# Notebook: a 93-residue minibinder against a DUF6894 domain protein from Mesorhizobium

Target sequence: MNRYFFDVYNSDGQVLDEDGQFFESRDRARAEALRVLHDVARDEMPDRDLVKITVKVRSDNGAQMFEASLILTTGWSASAFVAPK

Starting binder sequence: GPLRDGLAALRALLLSKGYTVRMYELDGRIYVVVYGPRPSELTMALVYFEKMRRRLPPEDAARLRIVRAISPEELRARLDGFDRNPRARPFYV

Folding the sequences together gives this model.
Amino acid sequence: MNRYFFDVYNSDGQVLDEDGQFFESRDRARAEALRVLHDVARDEMPDRDLVKITVKVRSDNGAQMFEASLILTTGWSASAFVAPK
Amino acid sequence: GPLRDGLAALRALLLSKGYTVRMYELDGRIYVVVYGPRPSELTMALVYFEKMRRRLPPEDAARLRIVRAISPEELRARLDGFDRNPRARPFYV
């Protein structure tokens, strides 16, 4: 078991993890970071045309060991401004 | 006010997602004690807490603390610590 810290960067700013969580391996911590990324993105998507979310995983010695980002952009297509028949 | 409204909304959100939530006032601070049975739920609790806290006036935001328990045993220990402290009071929203 090793301790990993999950920092989240989203449209509202940054959330720094000062407590950490224990996982059996770095691969387990990576999988958790991706689950967090998904959950944050799900919560933000309905509200914005541009969403950028980053999750950074730090080990107990303070070194960053993993980073994942998701970027979503949305835009109306020209056909959306044509009156339906 | 804004503090009570924000804490009520946070509590409702966390409960709807299956967290255990208790709140205490001690020495002018309000402690939001949360427990979720999965590690990702602890990270998301921190995210939800900070999102609510940022929307508050600075003097209210400065009073708030989150305490995240990783196990039922830690949750019990945290709650007992507050319940046994004669200066601590449950905080209701």
């Amino acid at each position: 078991m090793n301790r990993y810290f999950f920092d989240v960067y989203n449209s509202d700013g940054q959330v720094l993890d000062e407590d950490g969580q224990f996982f059996e391996s770095r691969d387990r911590a990576r999988a958790e970071a991706l689950r967090v990324l998904h959950d944050v993105a799900r919560d933000e998507m309905p509200d914005r045309d541009l969403v950028k979310i980053t999750v950074k995983v730090r080990s107990d010695n303070g070194a960053q060991m993993f980073e994942a980002s998701l970027i979503l952009t949305t835009g109306w297509s020209a056909s959306a401004f044509v009156a339906p028949k | 006010g804004p503090l009570r409204d924000g804490l009520a909304a946070l509590r409702a959100l966390l409960l709807s997602k299956g967290y255990t939530v208790r709140m205490y006032e001690l020495d002018g601070r309000i402690y939001v004690v949360v427990y979720g049975p999965r590690p990702s739920e602890l990270t998301m609790a921190l995210v939800y807490f900070e999102k609510m806290r940022r929307r508050l006036p600075p003097e209210d935001a400065a009073r708030l603390r989150i305490v995240r328990a990783i196990s039922p045993e830690e949750l019990r220990a945290r709650l007992d610590g507050f319940d046994r402290n004669p200066r601590a009071r449950p905080f209701y929203v």

## The site and the starting pose

The target is a DUF6894 domain-containing protein. Every structure and every outcome in these notes is computed; nothing here has been tested in an assay.

The target surface mixes two characters. Its strands offer F6, V8, V15 and F23, along with N10, G13, Q14 and Q21. Its helices add V36 and V40 beside the charged E32, R35, D39, D43 and E44. The loops bring D12, L16, D17, D19 and G20. The site is therefore greasy in patches and strongly acidic around them.

The binder lays its helix 2 across this surface. In the starting model, binder P39 and S40 make backbone hydrogen bonds to target Q21 and E32, T43 lies against V36, L46 and E50 reach V15, and V47 meets V8. Binder R68, on strand 3, forms salt bridges with D17 and D19. Each variant below is built on the best design so far, called the parent.

## K17R

Grafting K17R onto the parent is predicted to leave its grip on the target unchanged, so the parent stays. K17 sits on binder helix 1 and has no steady target contact. R17 reaches a salt bridge with target D43 but also comes near target R42, a like charge. The repulsion may offset the attraction.

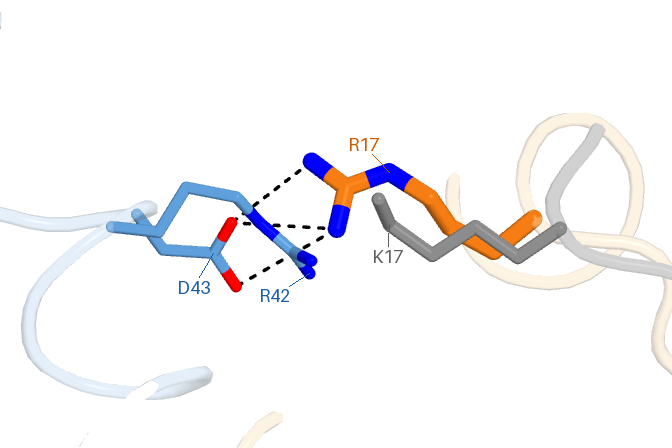
Close-up of K17R, with the old side chain in gray, the new one in orange, and target residues R42 and D43 in blue. Throughout, dashed lines are the polar contacts of just the one model drawn; the description keeps to bonds found in a majority of the models.

## Y48L and I70F

Scored together: Y48L and I70F. Predicted verdict: gain, and the pair becomes the new parent. On helix 2, Y48 gives up its hydrogen bond to target D43, and L48 has only a marginal contact there. In a binder loop, I70 touches nothing steadily, whereas F70 lies against D19 and Q21. Nearby, binder K51 picks up a salt bridge with D43. The larger aromatic surface at 70 may help, but the two mutations are not separated.

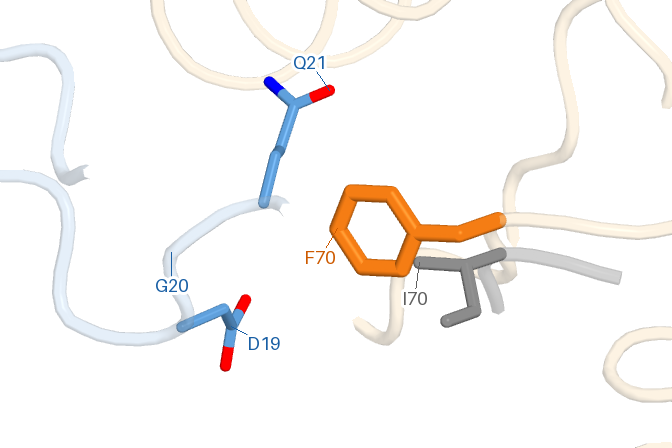
Close-up of I70F, with target residues D19, G20 and Q21.

## R29E, P37D and T43V

The variant with R29E, P37D and T43V, modelled in complex with the target, is seemingly a stronger binder, and it replaces the parent. Binder positions 29 and 37 have no steady target contact before or after. At 43, on helix 2, threonine's hydrogen bond to Q21 is lost, while valine keeps the packing on V36 and adds F6. A nonpolar side chain plausibly suits these two nonpolar neighbors, though the gain belongs to all three mutations together.

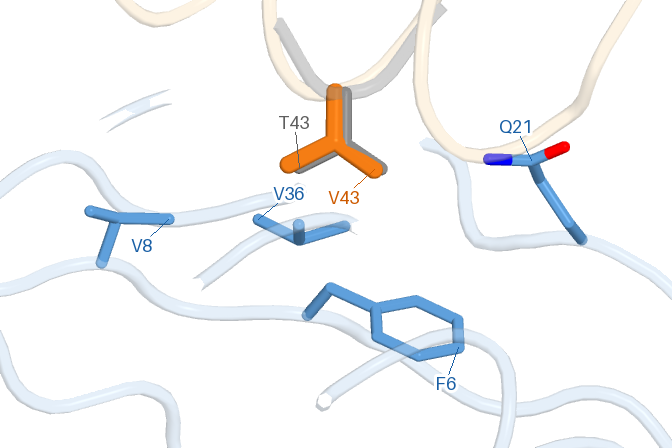
Close-up of T43V, with target residues F6, V8, Q21 and V36.

## R38E and R68K

Once the R38E and R68K variant is considered, predicted binding decreases sharply relative to the parent, which is retained. Binder position 38, in a loop, has no steady contact with either residue. K68 still forms salt bridges with target D17 and D19 and even packs on D19. The contacts do not explain so large a drop, and the pair leaves open which mutation is responsible.

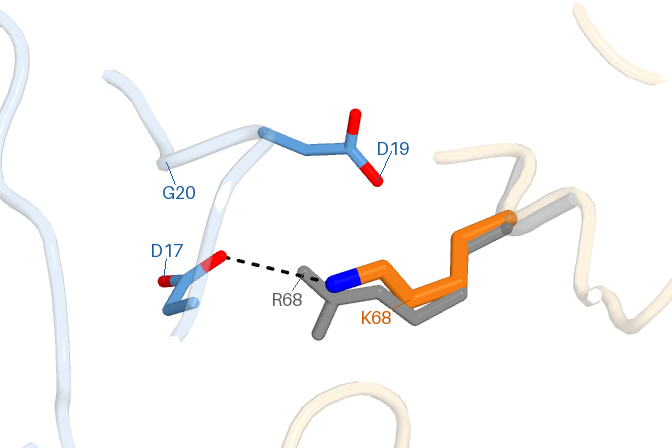
Close-up of R68K, with target residues D17, D19 and G20.

## R68F

Predicted effect on affinity, R68F: strongly detrimental. The parent stands. This mutation is alone, so the loss is its own. R68 holds salt bridges with D17 and D19; with F68 the model no longer settles on a trustworthy placement against the target, so no new contacts can be read. Phenylalanine has no charge to offer the two acids, which is the likely problem.

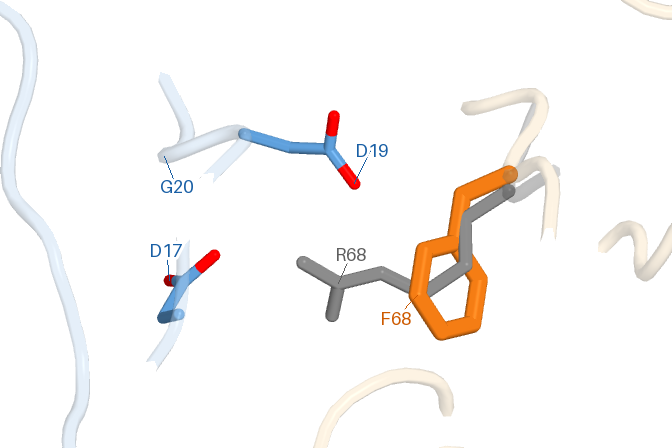
Close-up of R68F, laid onto the parent's pose, with target residues D17, D19 and G20.

## S40D, L48Y and R68D

With S40D, L48Y and R68D, the predicted hold of the binder on the target loosens badly, and the parent is kept. In the parent, S40 at the start of helix 2 hydrogen-bonds to E32 through both backbone and side chain, also bonds to D39, and packs on E32, R35 and V36. L48 is only marginally in contact with D43, and R68 pairs with D17 and D19. The variant has no reliable pose to compare. Two new acids facing target acids probably repel, but the share of each mutation is unknown.

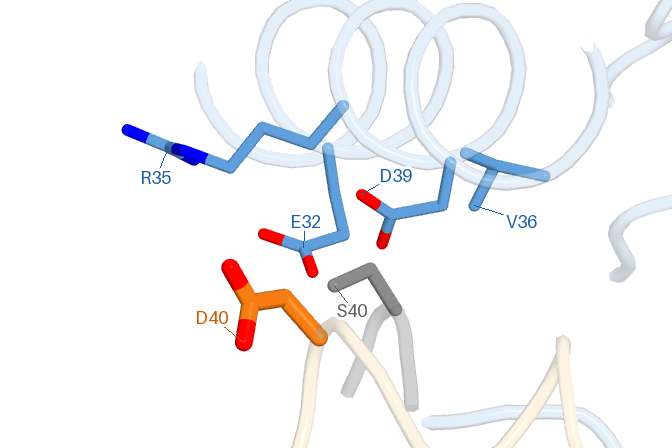
Close-up of S40D, laid onto the parent's pose, with target residues E32, R35, V36 and D39.

## K17Y, S40A and R54Q

Grafting K17Y, S40A and R54Q onto the parent is predicted to loosen its grip on the target by a wide margin; the parent is unchanged. K17 now has a salt bridge with D43 in the parent, and Y17 replaces it with a hydrogen bond. A40 still packs on R35 and V36 but loses every hydrogen bond S40 made to E32 and D39. On helix 2, R54's side-chain bond to the backbone of Q14 gives way to a faint contact between Q54 and D12. Lost polar contacts are a reasonable suspect, shared across three positions.

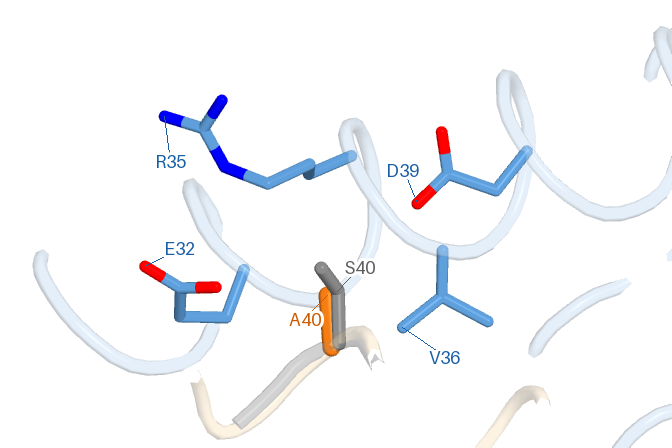
Close-up of S40A, with target residues E32, R35, V36 and D39.

## S40D, V43I and R68N

Scored together: S40D, V43I and R68N. Predicted verdict: a large loss, with the parent retained. The parent's S40 bonds to E32 and D39, its V43 packs on F6 and V36, and its R68 pairs with D17 and D19. The variant yields no dependable pose, so its contacts cannot be listed. An acid near E32 and D39, plus the loss of positive charge at 68, could both hurt; V43I cannot be judged in this company.

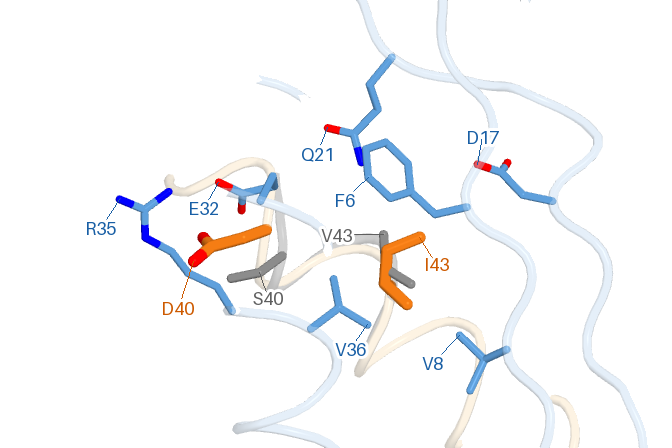
Close-up of V43I and S40D, laid onto the parent's pose, with target residues F6, V8, D17, Q21, E32, R35 and V36.

## R54W

The R54W variant, modelled in complex with the target, is seemingly a stronger binder, and it becomes the new parent. R54 makes one side-chain hydrogen bond to the backbone of Q14. W54 instead spreads over N10, D12, G13, Q14 and V15, and binder K51 gains a salt bridge with E44. Because the mutation is alone, the credit is clear: a broad aromatic surface probably covers this patch better than arginine does.

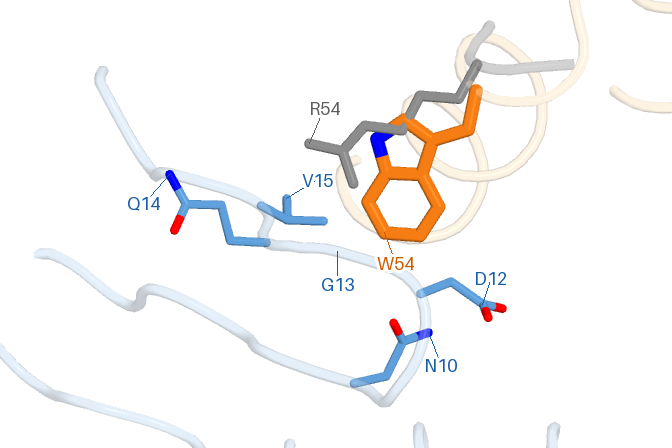
Close-up of R54W, with target residues N10, D12, G13, Q14 and V15.

## R68I

Once the R68I variant is considered, predicted binding falls far below that of the parent, which stays. R68 has its salt bridges with D17 and D19; I68 leaves the model without a confident placement. As with F68, a side chain lacking positive charge likely cannot satisfy the acidic pair.

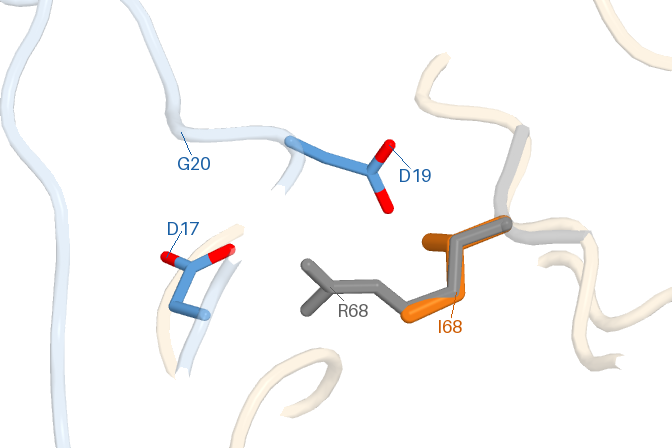
Close-up of R68I, laid onto the parent's pose, with target residues D17, D19 and G20.

## P39E and L48N

Predicted effect on affinity, P39E with L48N: severely detrimental. The parent is kept. P39 makes a backbone hydrogen bond to Q21 and packs on F23 and E32, but E39 has only a slight contact with Q21. N48 loses even the marginal touch L48 had on D43. Elsewhere M44 and K51 lose contact with D43, and V47 with V40. A charged side chain is a poor match for F23 and sits near acidic E32, which may contribute, though L48N is not excluded.

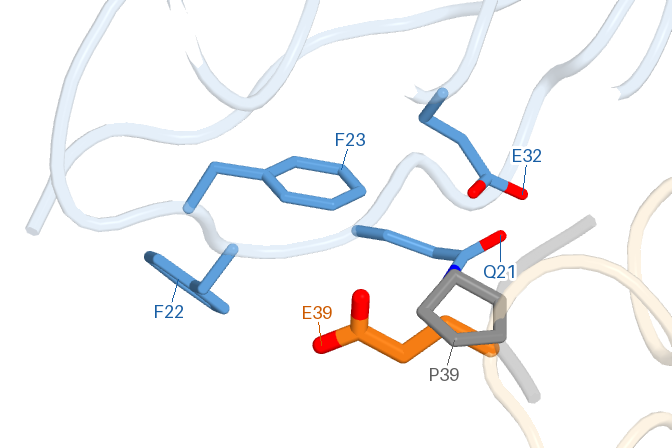
Close-up of P39E, with target residues Q21, F22, F23 and E32.

## W54S

With W54S, the predicted hold of the binder on the target loosens, and the parent remains. W54 covers N10, D12, G13, Q14 and V15; S54 has no steady contact with any of them. K51 also loses its salt bridges with D43 and E44. The small serine probably leaves the patch uncovered, in keeping with the R54W result.

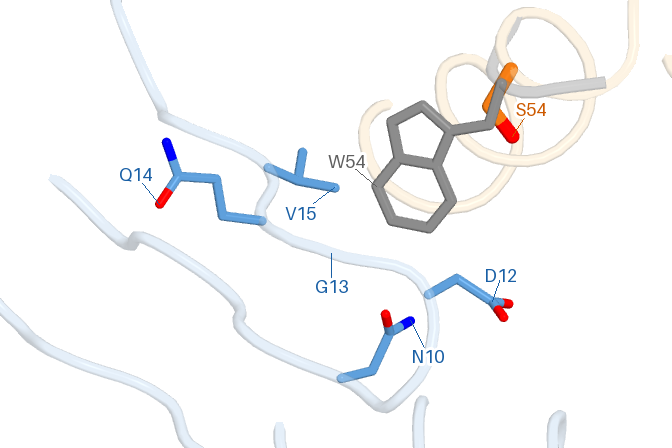
Close-up of W54S, with target residues N10, D12, G13, Q14 and V15.

## L42H and F70A

Grafting L42H and F70A onto the parent is predicted to leave its grip on the target about level, so nothing is carried forward. On helix 2, L42 has little contact with Q21, while H42 packs on it. F70 lies against D19 and Q21, and A70 touches neither. S40 exchanges its side-chain bond to E32 for one to D39. The new contact with Q21 may compensate for what position 70 gives up.

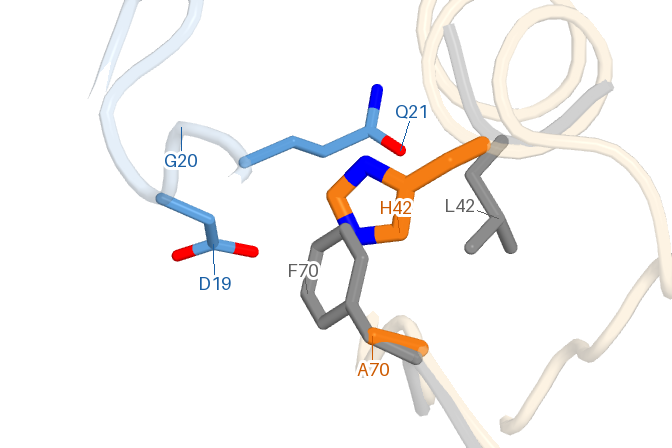
Close-up of L42H and F70A, with target residues D19, G20 and Q21.

## L46H, K51R and F70L

Scored together: L46H, K51R and F70L. Predicted verdict: a large loss; the parent stays. On helix 2, L46 packs on V15 and D17, and H46 keeps only V15. R51 preserves both of K51's salt bridges, with D43 and E44. L70 retains a slight contact with Q21 and loses D19, while W54 loses N10. The more polar histidine may suit V15 less well, but the three mutations are not separated.

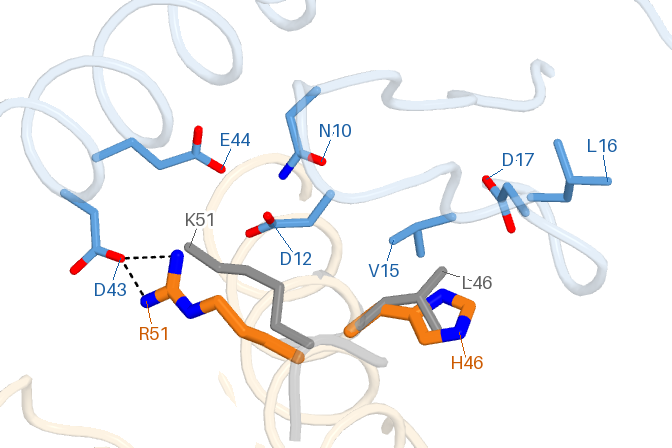
Close-up of K51R and L46H, with target residues N10, D12, V15, L16, D17, D43 and E44.

## L42T, M44H and F70N

The variant with L42T, M44H and F70N, modelled in complex with the target, is seemingly no different as a binder, and the parent is retained. T42, like L42, has little contact with Q21. M44 packs on D39, V40 and D43; H44 keeps D39 and hydrogen-bonds to D43. N70 trades F70's packing on D19 and Q21 for a hydrogen bond to Q21. L46 loses D17 and K51 loses D43. The new polar contacts may roughly balance the lost ones.

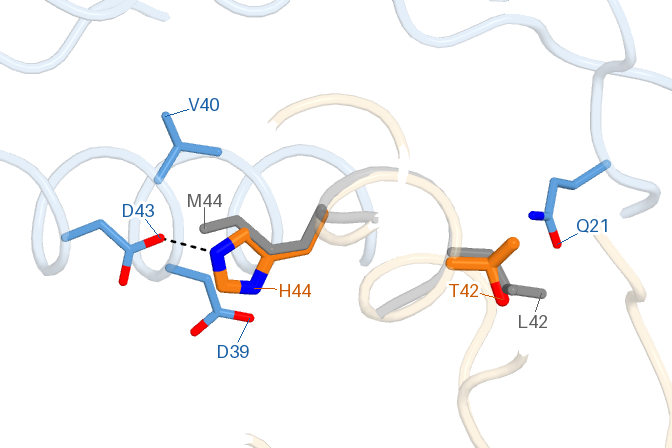
Close-up of M44H and L42T, with target residues Q21, D39, V40 and D43.

## V43L

Once the V43L variant is considered, binding is expected to decrease relative to the parent, which stays. Both V43 and L43 pack on target F6 and V36, so the listed contacts do not explain the loss. Leucine's extra bulk may fit less comfortably here, but that is only a guess.

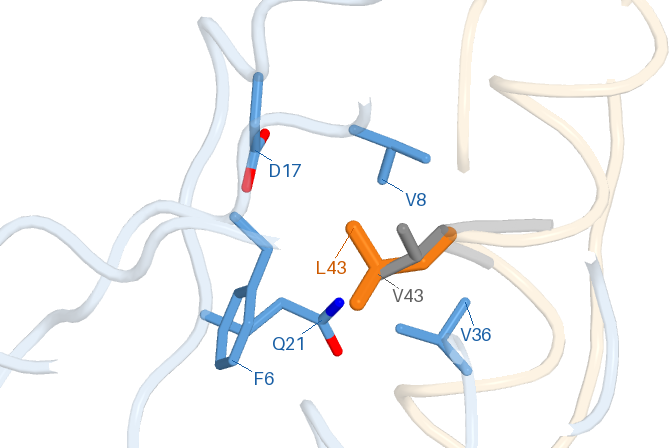
Close-up of V43L, with target residues F6, V8, D17, Q21 and V36.

## W54R and F70Q

Predicted effect on affinity, W54R with F70Q: strongly detrimental. The parent is kept. R54 returns to a single side-chain bond with the backbone of Q14, giving up W54's broad packing, and K51 loses E44. Q70 bonds to the backbone of G20 and still packs on Q21, but no longer on D19. The lost aromatic coverage at 54 is the likelier cause, given W54S, though F70Q may add to it.

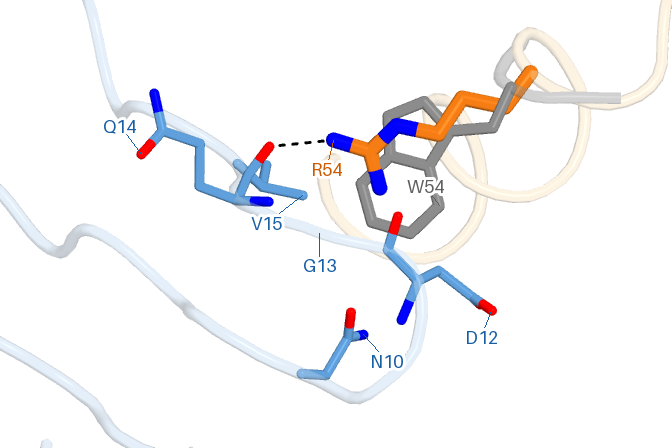
Close-up of W54R, with target residues N10, D12, G13, Q14 and V15.

## S40T, L48K and K51Y

With S40T, L48K and K51Y, the predicted hold of the binder on the target loosens, and the parent stands. T40 keeps both hydrogen bonds to E32 and packs on R35 and V36. K48 gains a salt bridge with D43. Y51 gives up K51's salt bridges with D43 and E44 for hydrogen bonds to N10 and E44, and M44 loses D43. Removing the positive charge at 51 may cost more than K48 returns, but the mutations are not tested apart.

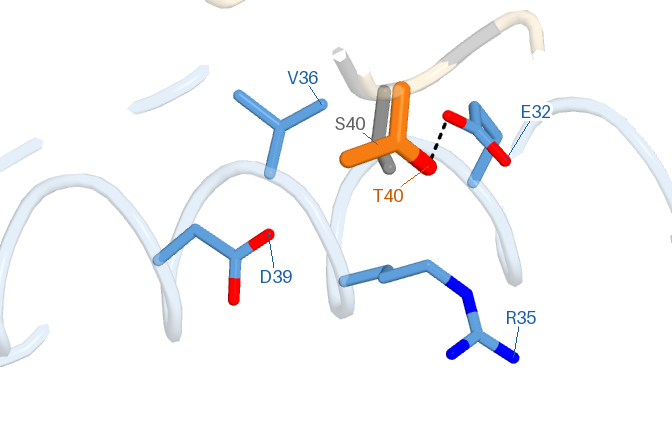
Close-up of S40T, with target residues E32, R35, V36 and D39.

## L42G and R68I

Grafting L42G and R68I onto the parent is predicted to loosen its grip on the target drastically; the parent is unchanged. L42 has only a slight contact with Q21, while R68 pairs with D17 and D19. The variant gives no trustworthy pose. R68I alone already produces a loss of this kind, so it is probably enough, and L42G remains unjudged.

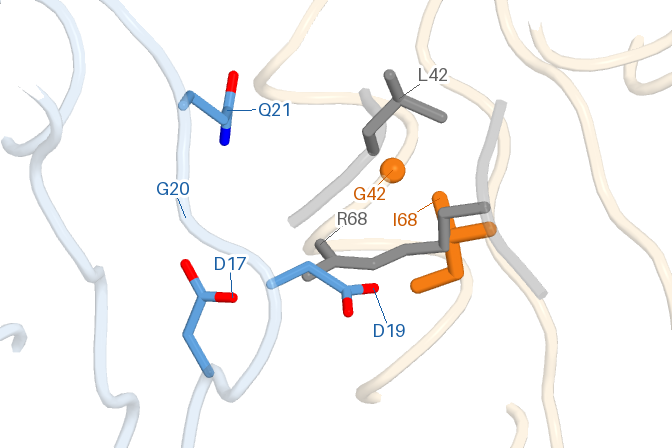
Close-up of R68I and L42G, with target residues D17, D19, G20 and Q21.

## The overall best design

The best design is the R54W variant, which also carries Y48L, I70F, R29E, P37D and T43V. It is predicted to bind far better than the starting design.

Final binder sequence: GPLRDGLAALRALLLSKGYTVRMYELDGEIYVVVYGDRPSELVMALVLFEKMRWRLPPEDAARLRIVRAFSPEELRARLDGFDRNPRARPFYV

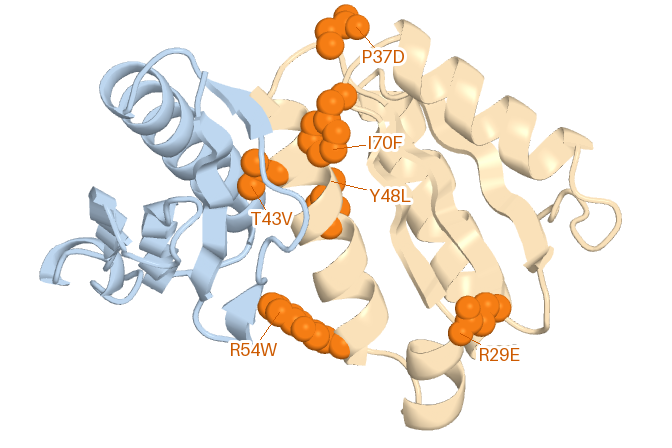
The whole final complex, with the target in pale blue, the binder in pale orange, and side chains that differ from the start as orange spheres.

## What this target wants from a binder

The predictions favor a helix that meets the target's nonpolar patches, flanked by positive charge for its acids. The clearest lesson is binder position 68. Arginine there pairs with D17 and D19, and phenylalanine or isoleucine alone is predicted to be ruinous. Lysine, aspartate and asparagine also accompany large losses, but always beside other mutations. Keep arginine.

Position 54 favors a broad aromatic. Tryptophan over N10 to V15 improves on arginine, and serine in its place is worse. Position 43 favors valine, next to F6 and V36: leucine alone is worse, and the step from threonine came with two other mutations.

Position 40 seems to want a small side chain that can hydrogen-bond to E32. Alanine and aspartate appear only in losing combinations, so the case is suggestive; avoiding an added acid beside E32 and D39 is sensible. Proline at 39, leucine at 46 and lysine at 51 look worth keeping on similar, unseparated evidence.

Other positions look more forgiving. Lysine and arginine are equivalent at 17 in the starting design. Position 42 tolerates histidine or threonine, and position 70 tolerates alanine or asparagine, in the combinations tried. Phenylalanine at 70 arrived with a gain, but its own share is unknown.

Finally, a contact list is not a full account. R68K keeps its salt bridges and V43L keeps its packing, yet both appear in variants predicted to be worse. A preserved contact is no guarantee of a preserved interface.